The target is late competence development protein ComFB from Clostridium: MYNVINYMEIWVNEYMDVLLERSGGCKCDNCKRDIFTLSLNNLKPCYVATPIGNIMARLESTKQQFETDIIVEITKAINKINSNPNH

The starting binder is a nanobody, numbered sequentially along its chain: EVQLLESGGGEVQPGGSLRLSCAASGFYLGGLSMSWYRQAPGKQREWVSTIKVLDITDYAESVKGRFTISRDNAKNTLYLQMSSLRAEDTAVYYCARRNYGGGASPGNFSLVWGQGTLVTVKP

Folding the sequences together gives this model.
């Protein structure tokens, strides 16, 4: 076992909370899991080792670079899952 | 190691202002939900404010219009600007981060706390 974190999982989770609140779509646990999974499969991971030493500037740059992609993929996933819910 | 260090507390007159800072180390705070809590003597810790992605902020009703949460991602620092302070604002103020140690799964987290900074509003 290695202590690594995928910051894309963290960021998708945080952005999904906001975007789901705005969308009015289904917020059940099954839909959330499906939206989360579909979004992550369409985004590049951002793995870092823990503890996170001197990588703060790199993570800020990476988040800024991918923020639009994160929003787009979550929005597409919300629309897709809300059209075909698995519950 | 993950650390949160609050500062900027002190004594202030009613109606006064203070700016609290929370320096984060061991993690990048940008894109995370960050919060302020407070605990008055003999009371339970209570939520004060949260900042989320996309500049979403939220406040407890008791502090709306008087407190402003913000952050500087380049400095990895969270702030709480407090104004129009009242005696009931006397408390130890803590910054907090969601605990991501077990993965980033929705709905499951615990908070990582700082050591706190004391704010005293004189009667």
């Amino acid at each position: 076992m290695y202590n690594v974190i995928n910051y894309m999982e963290i960021w998708v989770n945080e952005y999904m909370d906001v975007l789901l609140e705005r969308s009015g779509g289904c917020k059940c646990d099954n839909c959330k899991r499906d939206i989360f999974t579909l979004s992550l499969n369409n985004l590049k991971p951002c793995y870092v080792a823990t503890p996170i030493g001197n990588i703060m500037a790199r993570l800020e740059s990476t988040k800024q670079q991918f923020e639009t992609d994160i929003i787009v993929e979550i929005t597409k996933a919300i629309n897709k899952i809300n059209s075909n819910p698995n519950h | 190691e993950v650390q949160l260090l609050e500062s900027g507390g002190g004594e202030v007159q009613p109606g006064g202002s203070l700016r609290l800072s929370c320096a984060a180390s061991g993690f990048y705070l940008g894109g995370l939900s960050m919060s302020w809590y407070r605990q008055a003597p003999g009371k339970q810790r209570e939520w004060v404010s949260t900042i989320k992605v996309l500049d979403i902020t939220d406040y407890a009703e008791s502090v709306k219009g008087r407190f402003t949460i913000s952050r500087d991602n380049a400095k990895n620092t969270l702030y709480l600007q407090m104004s129009s302070l009242r005696a009931e604002d006397t408390a130890v103020y803590y910054c907090a981060r969601r605990n991501y140690g077990g993965g980033a799964s929705p709905g499951n987290f615990s908070l990582v706390w700082g050591q706190g900074t004391l704010v005293t509003v004189k009667p």

Every structure and binding outcome here comes from computation, and nothing has been measured.

## Candidate 1

Binder G31 in CDR1 grazes target W11, E14 and K63, while V53 in CDR2 rests against target E14, Y15 and V18. What do G31F and V53P do together?

Prediction: Predicted affinity is about the same, so neither mutation is kept. F31 meets target Y15 and K63, and P53 retains valine's partners. The added contact brings the pair no evident benefit.

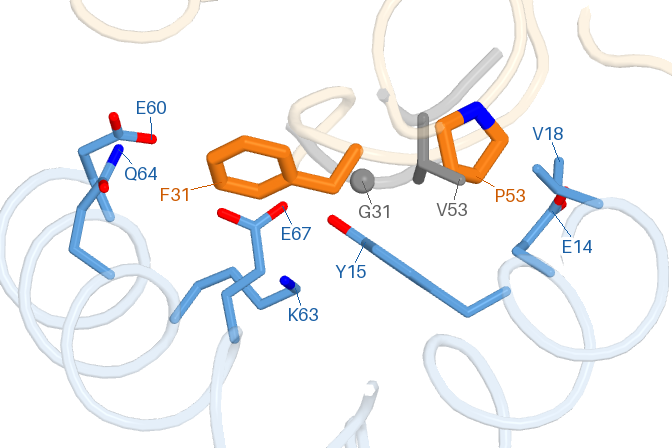
G31F and V53P near target E14, Y15, V18 and K63, with old side chains gray, new ones orange and target residues blue. Each close-up shows one of several predicted models, with close polar atoms joined by dashes; a bond that most other predictions lack is treated as absent in the text.

## Candidate 2

Binder Y28 in CDR1 lies against target W11, M56, L59 and E60. What happens when Y28F removes its hydroxyl?

Prediction: Predicted affinity hardly moves, and Y28 stays. F28 keeps those partners and adds packing and a backbone hydrogen bond with target Y7, suggesting that the ring matters more than the hydroxyl.

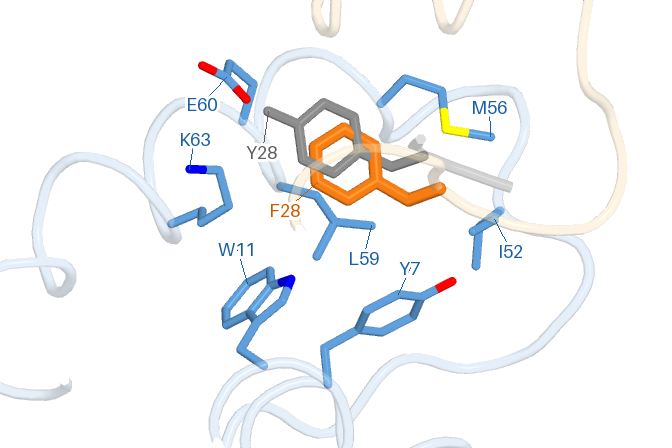
Y28F beside target Y7, W11, M56, L59 and E60.

## Candidate 3

Binder G31 only skims target W11, E14 and K63. How does G31M fare?

Prediction: Predicted affinity is higher, making this the best design so far. M31 nestles among target W11, Y15, K63 and F66. Its flexible, nonpolar side chain probably fills aromatic-lined space that glycine leaves empty.

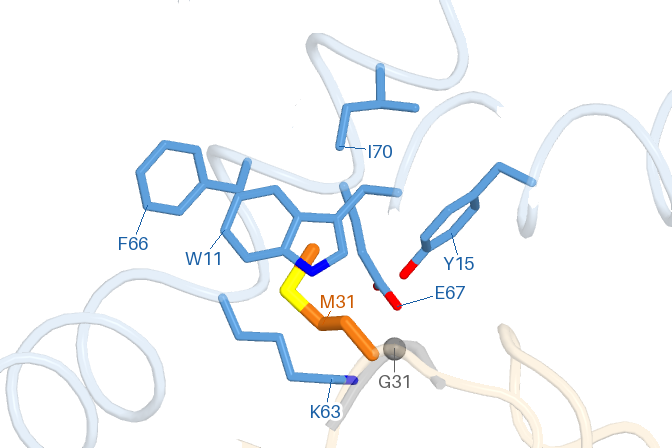
G31M among target W11, Y15, K63 and F66.

## Candidate 4

In the binder's CDR3, P106 brushes target N13 and M16, and F109 leans on N13. What follows from P106G with F109M?

Prediction: Predicted affinity is similar, and neither mutation is retained. Neither new residue holds a steady target contact, so the original contacts seem to contribute little.

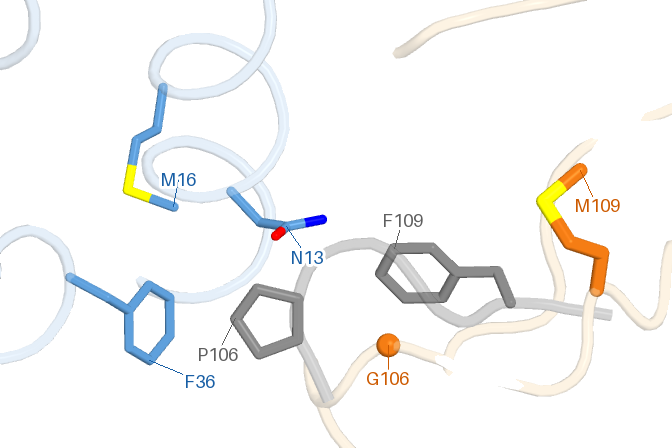
P106G and F109M near target N13, M16 and F36.

## Candidate 5

Binder Y28 contacts target M56, L59 and E60 and hydrogen-bonds to E60, while P106 grazes target N13 and M16. How do Y28H and P106L compare?

Prediction: The pair has lower predicted affinity and is dropped. H28 keeps target M56 and the hydrogen bond but loses packing against L59 and E60, and L106 finds no steady partner. The smaller ring may be responsible, though its effect is not isolated.

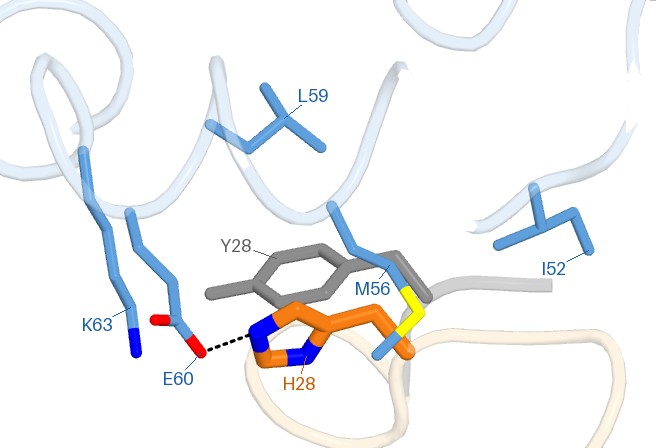
Y28H beside target M56, L59 and E60.

## Candidate 6

Binder M31 sits among target W11, Y15, K63 and F66, while G107 in CDR3 has no steady contact. What do M31Y and G107Y do?

Prediction: Predicted affinity is lower, so both are discarded. Y31 meets target L59, K63, F66 and E67, leaving W11 and Y15, and Y107 skims target D29 and K32. Binder R98 loses its salt bridge to target E14. A rigid ring may fit position 31 poorly, but either mutation could contribute.

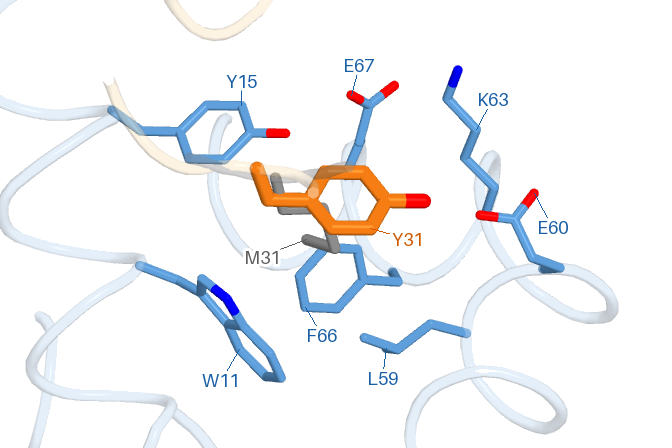
M31Y among target W11, Y15, L59, K63, F66 and E67.

## Candidate 7

Binder Y28 covers target M56, L59 and E60, with a hydrogen bond to E60. What does the positive charge of Y28R bring?

Prediction: Arginine gives lower predicted affinity, and Y28 remains. R28 contacts target M56 and forms a salt bridge with E60, but loses L59. The charge pair apparently cannot replace the ring's nonpolar packing.

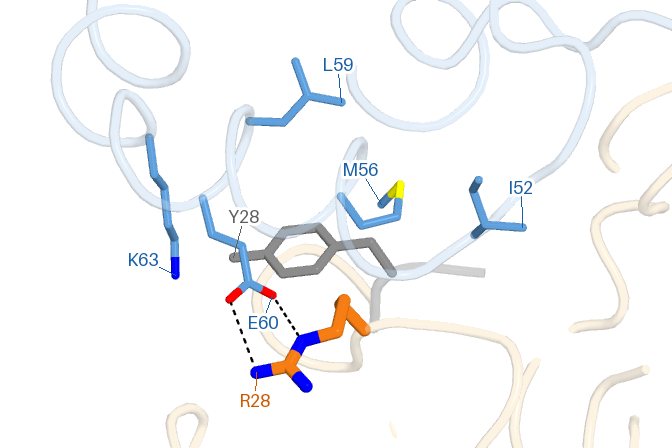
Y28R beside target M56, L59 and E60.

## Candidate 8

Binder V53 touches target E14, Y15 and V18, while A104 in CDR3 now has no steady partner. What results from V53P with A104I?

Prediction: With higher predicted affinity, this becomes the best design so far. P53 keeps the same partners and I104 reaches target N13 and F36, although binder I56 loses target V18. Isoleucine's larger nonpolar surface could help, but neither mutation is tested alone.

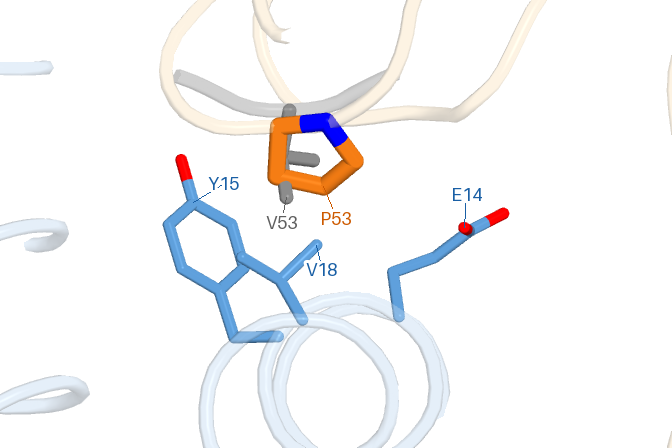
V53P against target E14, Y15 and V18.

## Candidate 9

Binder Y28 contacts target L59 and hydrogen-bonds to E60, while M31 touches target W11, Y15, K63, F66 and E67. How do Y28T and M31D fare?

Prediction: Predicted affinity is much lower, and both are rejected. The binder cannot be placed reliably, so its new contacts are unknown. Removing a ring while putting a charge into an aromatic patch plausibly disrupts CDR1 packing.

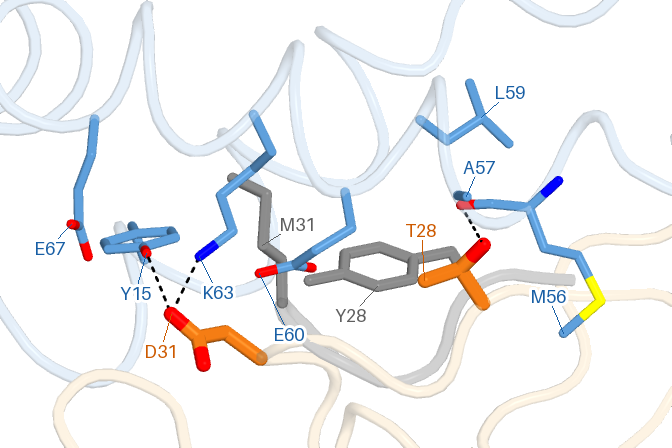
Y28T and M31D with target Y15, L59, E60, K63 and E67.

## Candidate 10

Binder I104 rests on target N13 and F36. What happens when I104L moves the side chain's branch?

Prediction: There is little change in predicted affinity, and I104 stays. L104 has no lasting target contact, which suggests that isoleucine's contacts are dispensable.

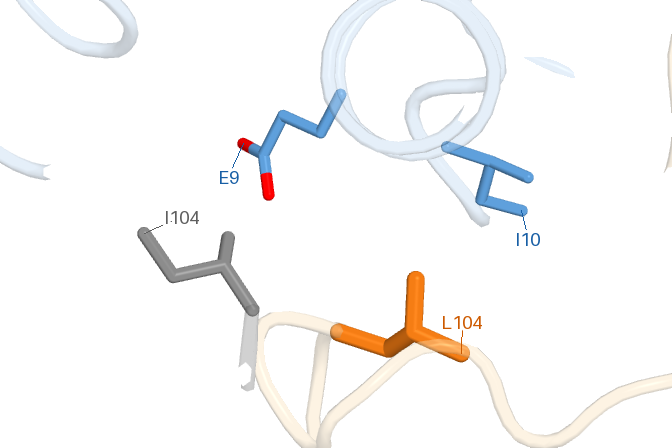
I104L near target E9 and I10, with the old binder overlaid on the new pose.

## Candidate 11

Binder L54 in CDR2 lies against target Y15, E67 and I71. What does L54F do?

Prediction: Predicted affinity is lower, so L54 is retained. F54 contacts target Y15, V18, L19 and I71 but leaves E67, and binder M31 loses target F66. The bulkier ring may disturb neighboring packing.

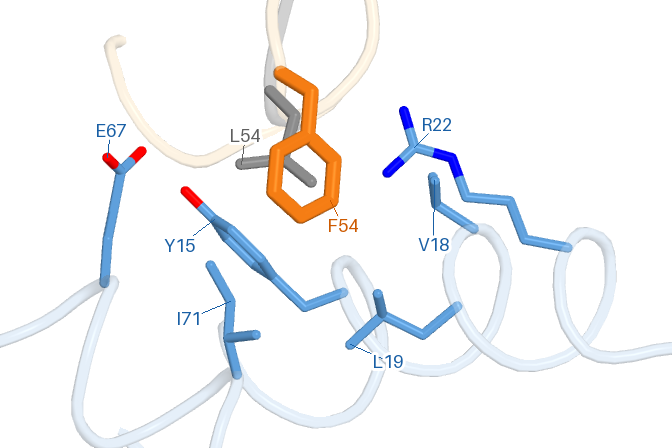
L54F among target Y15, V18, L19, E67 and I71.

## Candidate 12

Binder R98 in CDR3 forms a salt bridge with target D17. How does R98S compare?

Prediction: Predicted affinity holds roughly level, and R98 stays. S98 has no steady partner. Binder Y100 trades its hydrogen bond to target E14 for one to E9 and packs against E9 and N13, while binder L54 and I104 lose target I71 and N13, respectively. The new Y100 contacts may offset the losses.

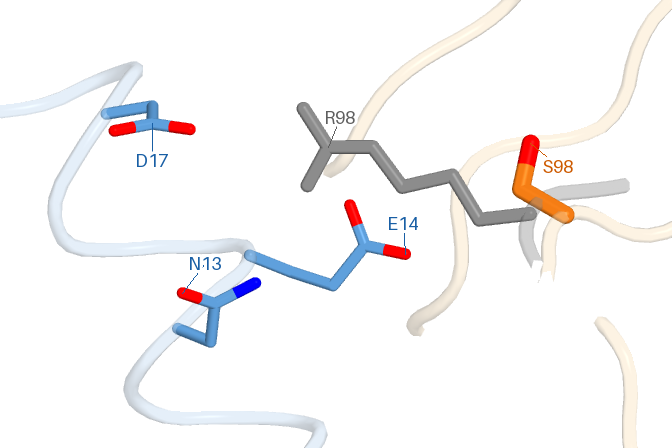
R98S near target N13, E14 and D17.

## Candidate 13

Binder S33 in CDR1 hydrogen-bonds to target E14 through both backbone and side chain. What follows from S33A?

Prediction: Predicted affinity is essentially unchanged, and S33 remains. A33 preserves the backbone bond, so the hydroxyl appears optional.

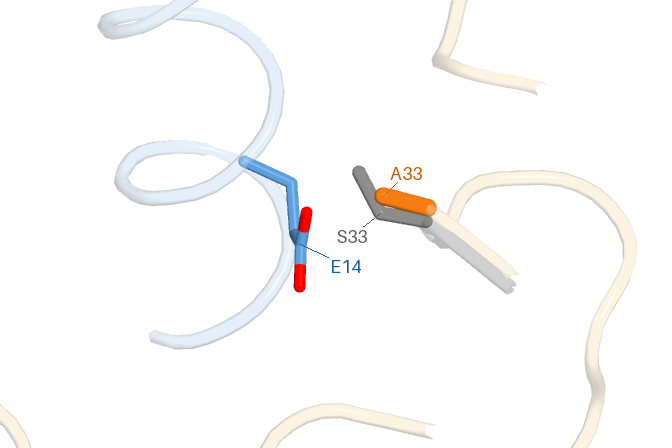
S33A beside target E14.

## Candidate 14

Binder L32 in CDR1 leans on target E14. What does L32R do?

Prediction: Predicted affinity is higher, and L32R joins the best design so far. R32 lies against target I10 and E14 and forms a salt bridge with E14, probably suiting this acidic site better than leucine. Elsewhere, binder K52 gains a salt bridge to target D17, and framework N73 a hydrogen bond to target E60. Binder L54, Y100 and I104 lose some packing.

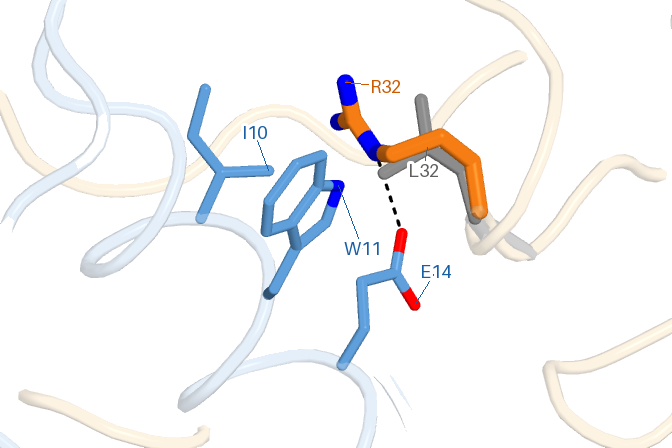
L32R beside target I10, W11 and E14.

## Candidate 15

Binder R32 contacts target I10 and pairs with E14, while N108 in CDR3 hydrogen-bonds to target D29 and K32. How do R32L and N108G fare?

Prediction: Together they lower predicted affinity and are dropped. L32 only brushes target I10, W11 and E14, G108 has no steady contact, and binder K52 loses target D17 and V18. Undoing L32R probably contributes, leaving the cost of N108G uncertain.

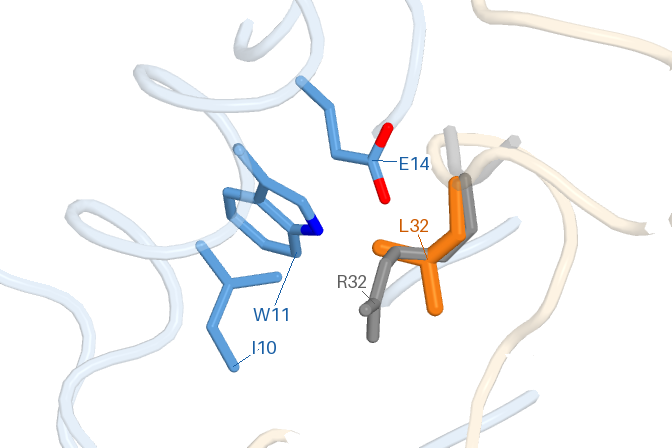
R32L beside target I10, W11 and E14.

## Candidate 16

Binder G30 in CDR1 lightly touches target W11. What happens with G30L?

Prediction: Predicted affinity is lower, so G30 stays. L30 makes a backbone hydrogen bond to target W11 and contacts M56, L59, E60 and K63. However, binder Y28 loses its hold on target E60, and R32 its packing against E14. Leucine may compete with Y28 for the same surface.

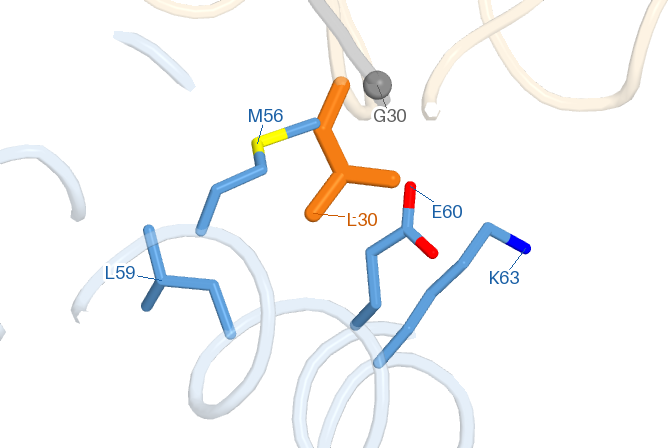
G30L against target M56, L59, E60 and K63.

## Candidate 17

In the binder's CDR3, Y100 contacts target N13 and E14 and hydrogen-bonds to E14, while S105 grazes target D29. What do Y100F and S105D do?

Prediction: Predicted affinity is far lower, and neither is kept. F100 rests on target I10 without the E14 bond, D105 has no steady partner, and binder K52 loses its salt bridge to target D17. The missing hydroxyl, repulsion from target D29, or both could be responsible.

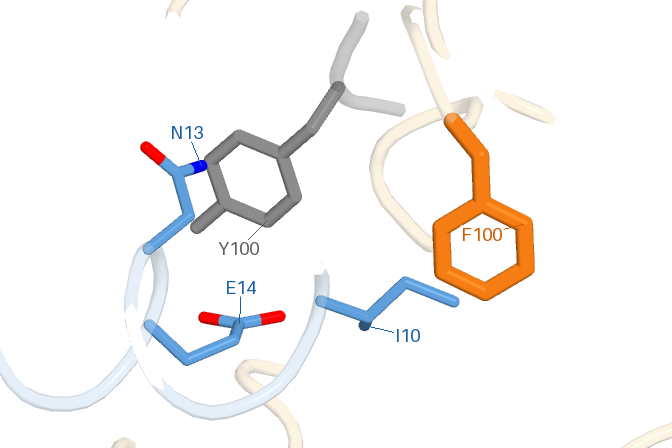
Y100F near target I10, N13 and E14.

## What the predictions favor

The best design overall carries G31M, L32R, V53P and A104I, and has much higher predicted affinity than the start: EVQLLESGGGEVQPGGSLRLSCAASGFYLGMRSMSWYRQAPGKQREWVSTIKPLDITDYAESVKGRFTISRDNAKNTLYLQMSSLRAEDTAVYYCARRNYGGGISPGNFSLVWGQGTLVTVKP

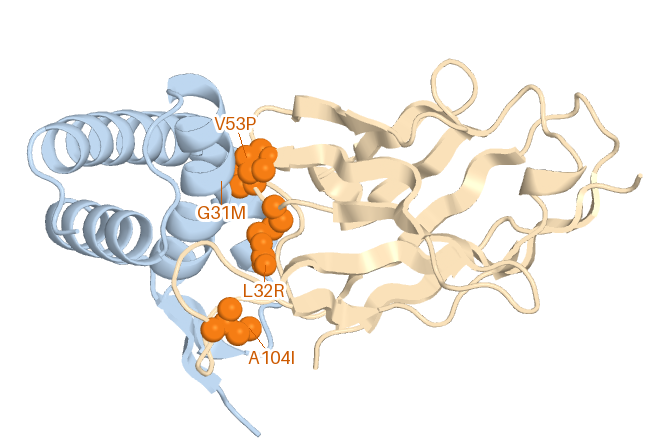
The final complex, with the target pale blue, the binder pale orange and side chains that differ from the start as orange spheres.

The predictions favor a CDR1 that covers the target's helical surface around W11, Y15, L59 and F66. This means a tyrosine or phenylalanine ring at binder position 28, flexible methionine at 31 and glycine at 30. In CDR2, P53 and L54 extend the nonpolar contact across target Y15, V18 and I71.

The target's acidic E14 and D17 favor positive charges and hydrogen-bond donors. Binder R32 has the clearest support, with K52 and Y100 making accompanying contacts. Binder positions 33, 98, 104, 106 and 109 tolerate at least some substitution.

The predictions disfavor arginine at binder position 28, leucine at 30 and phenylalanine at 54, even though each makes new contacts. Small polar or acidic residues at 28 and 31 together, and Y100F with S105D, bring the largest predicted losses.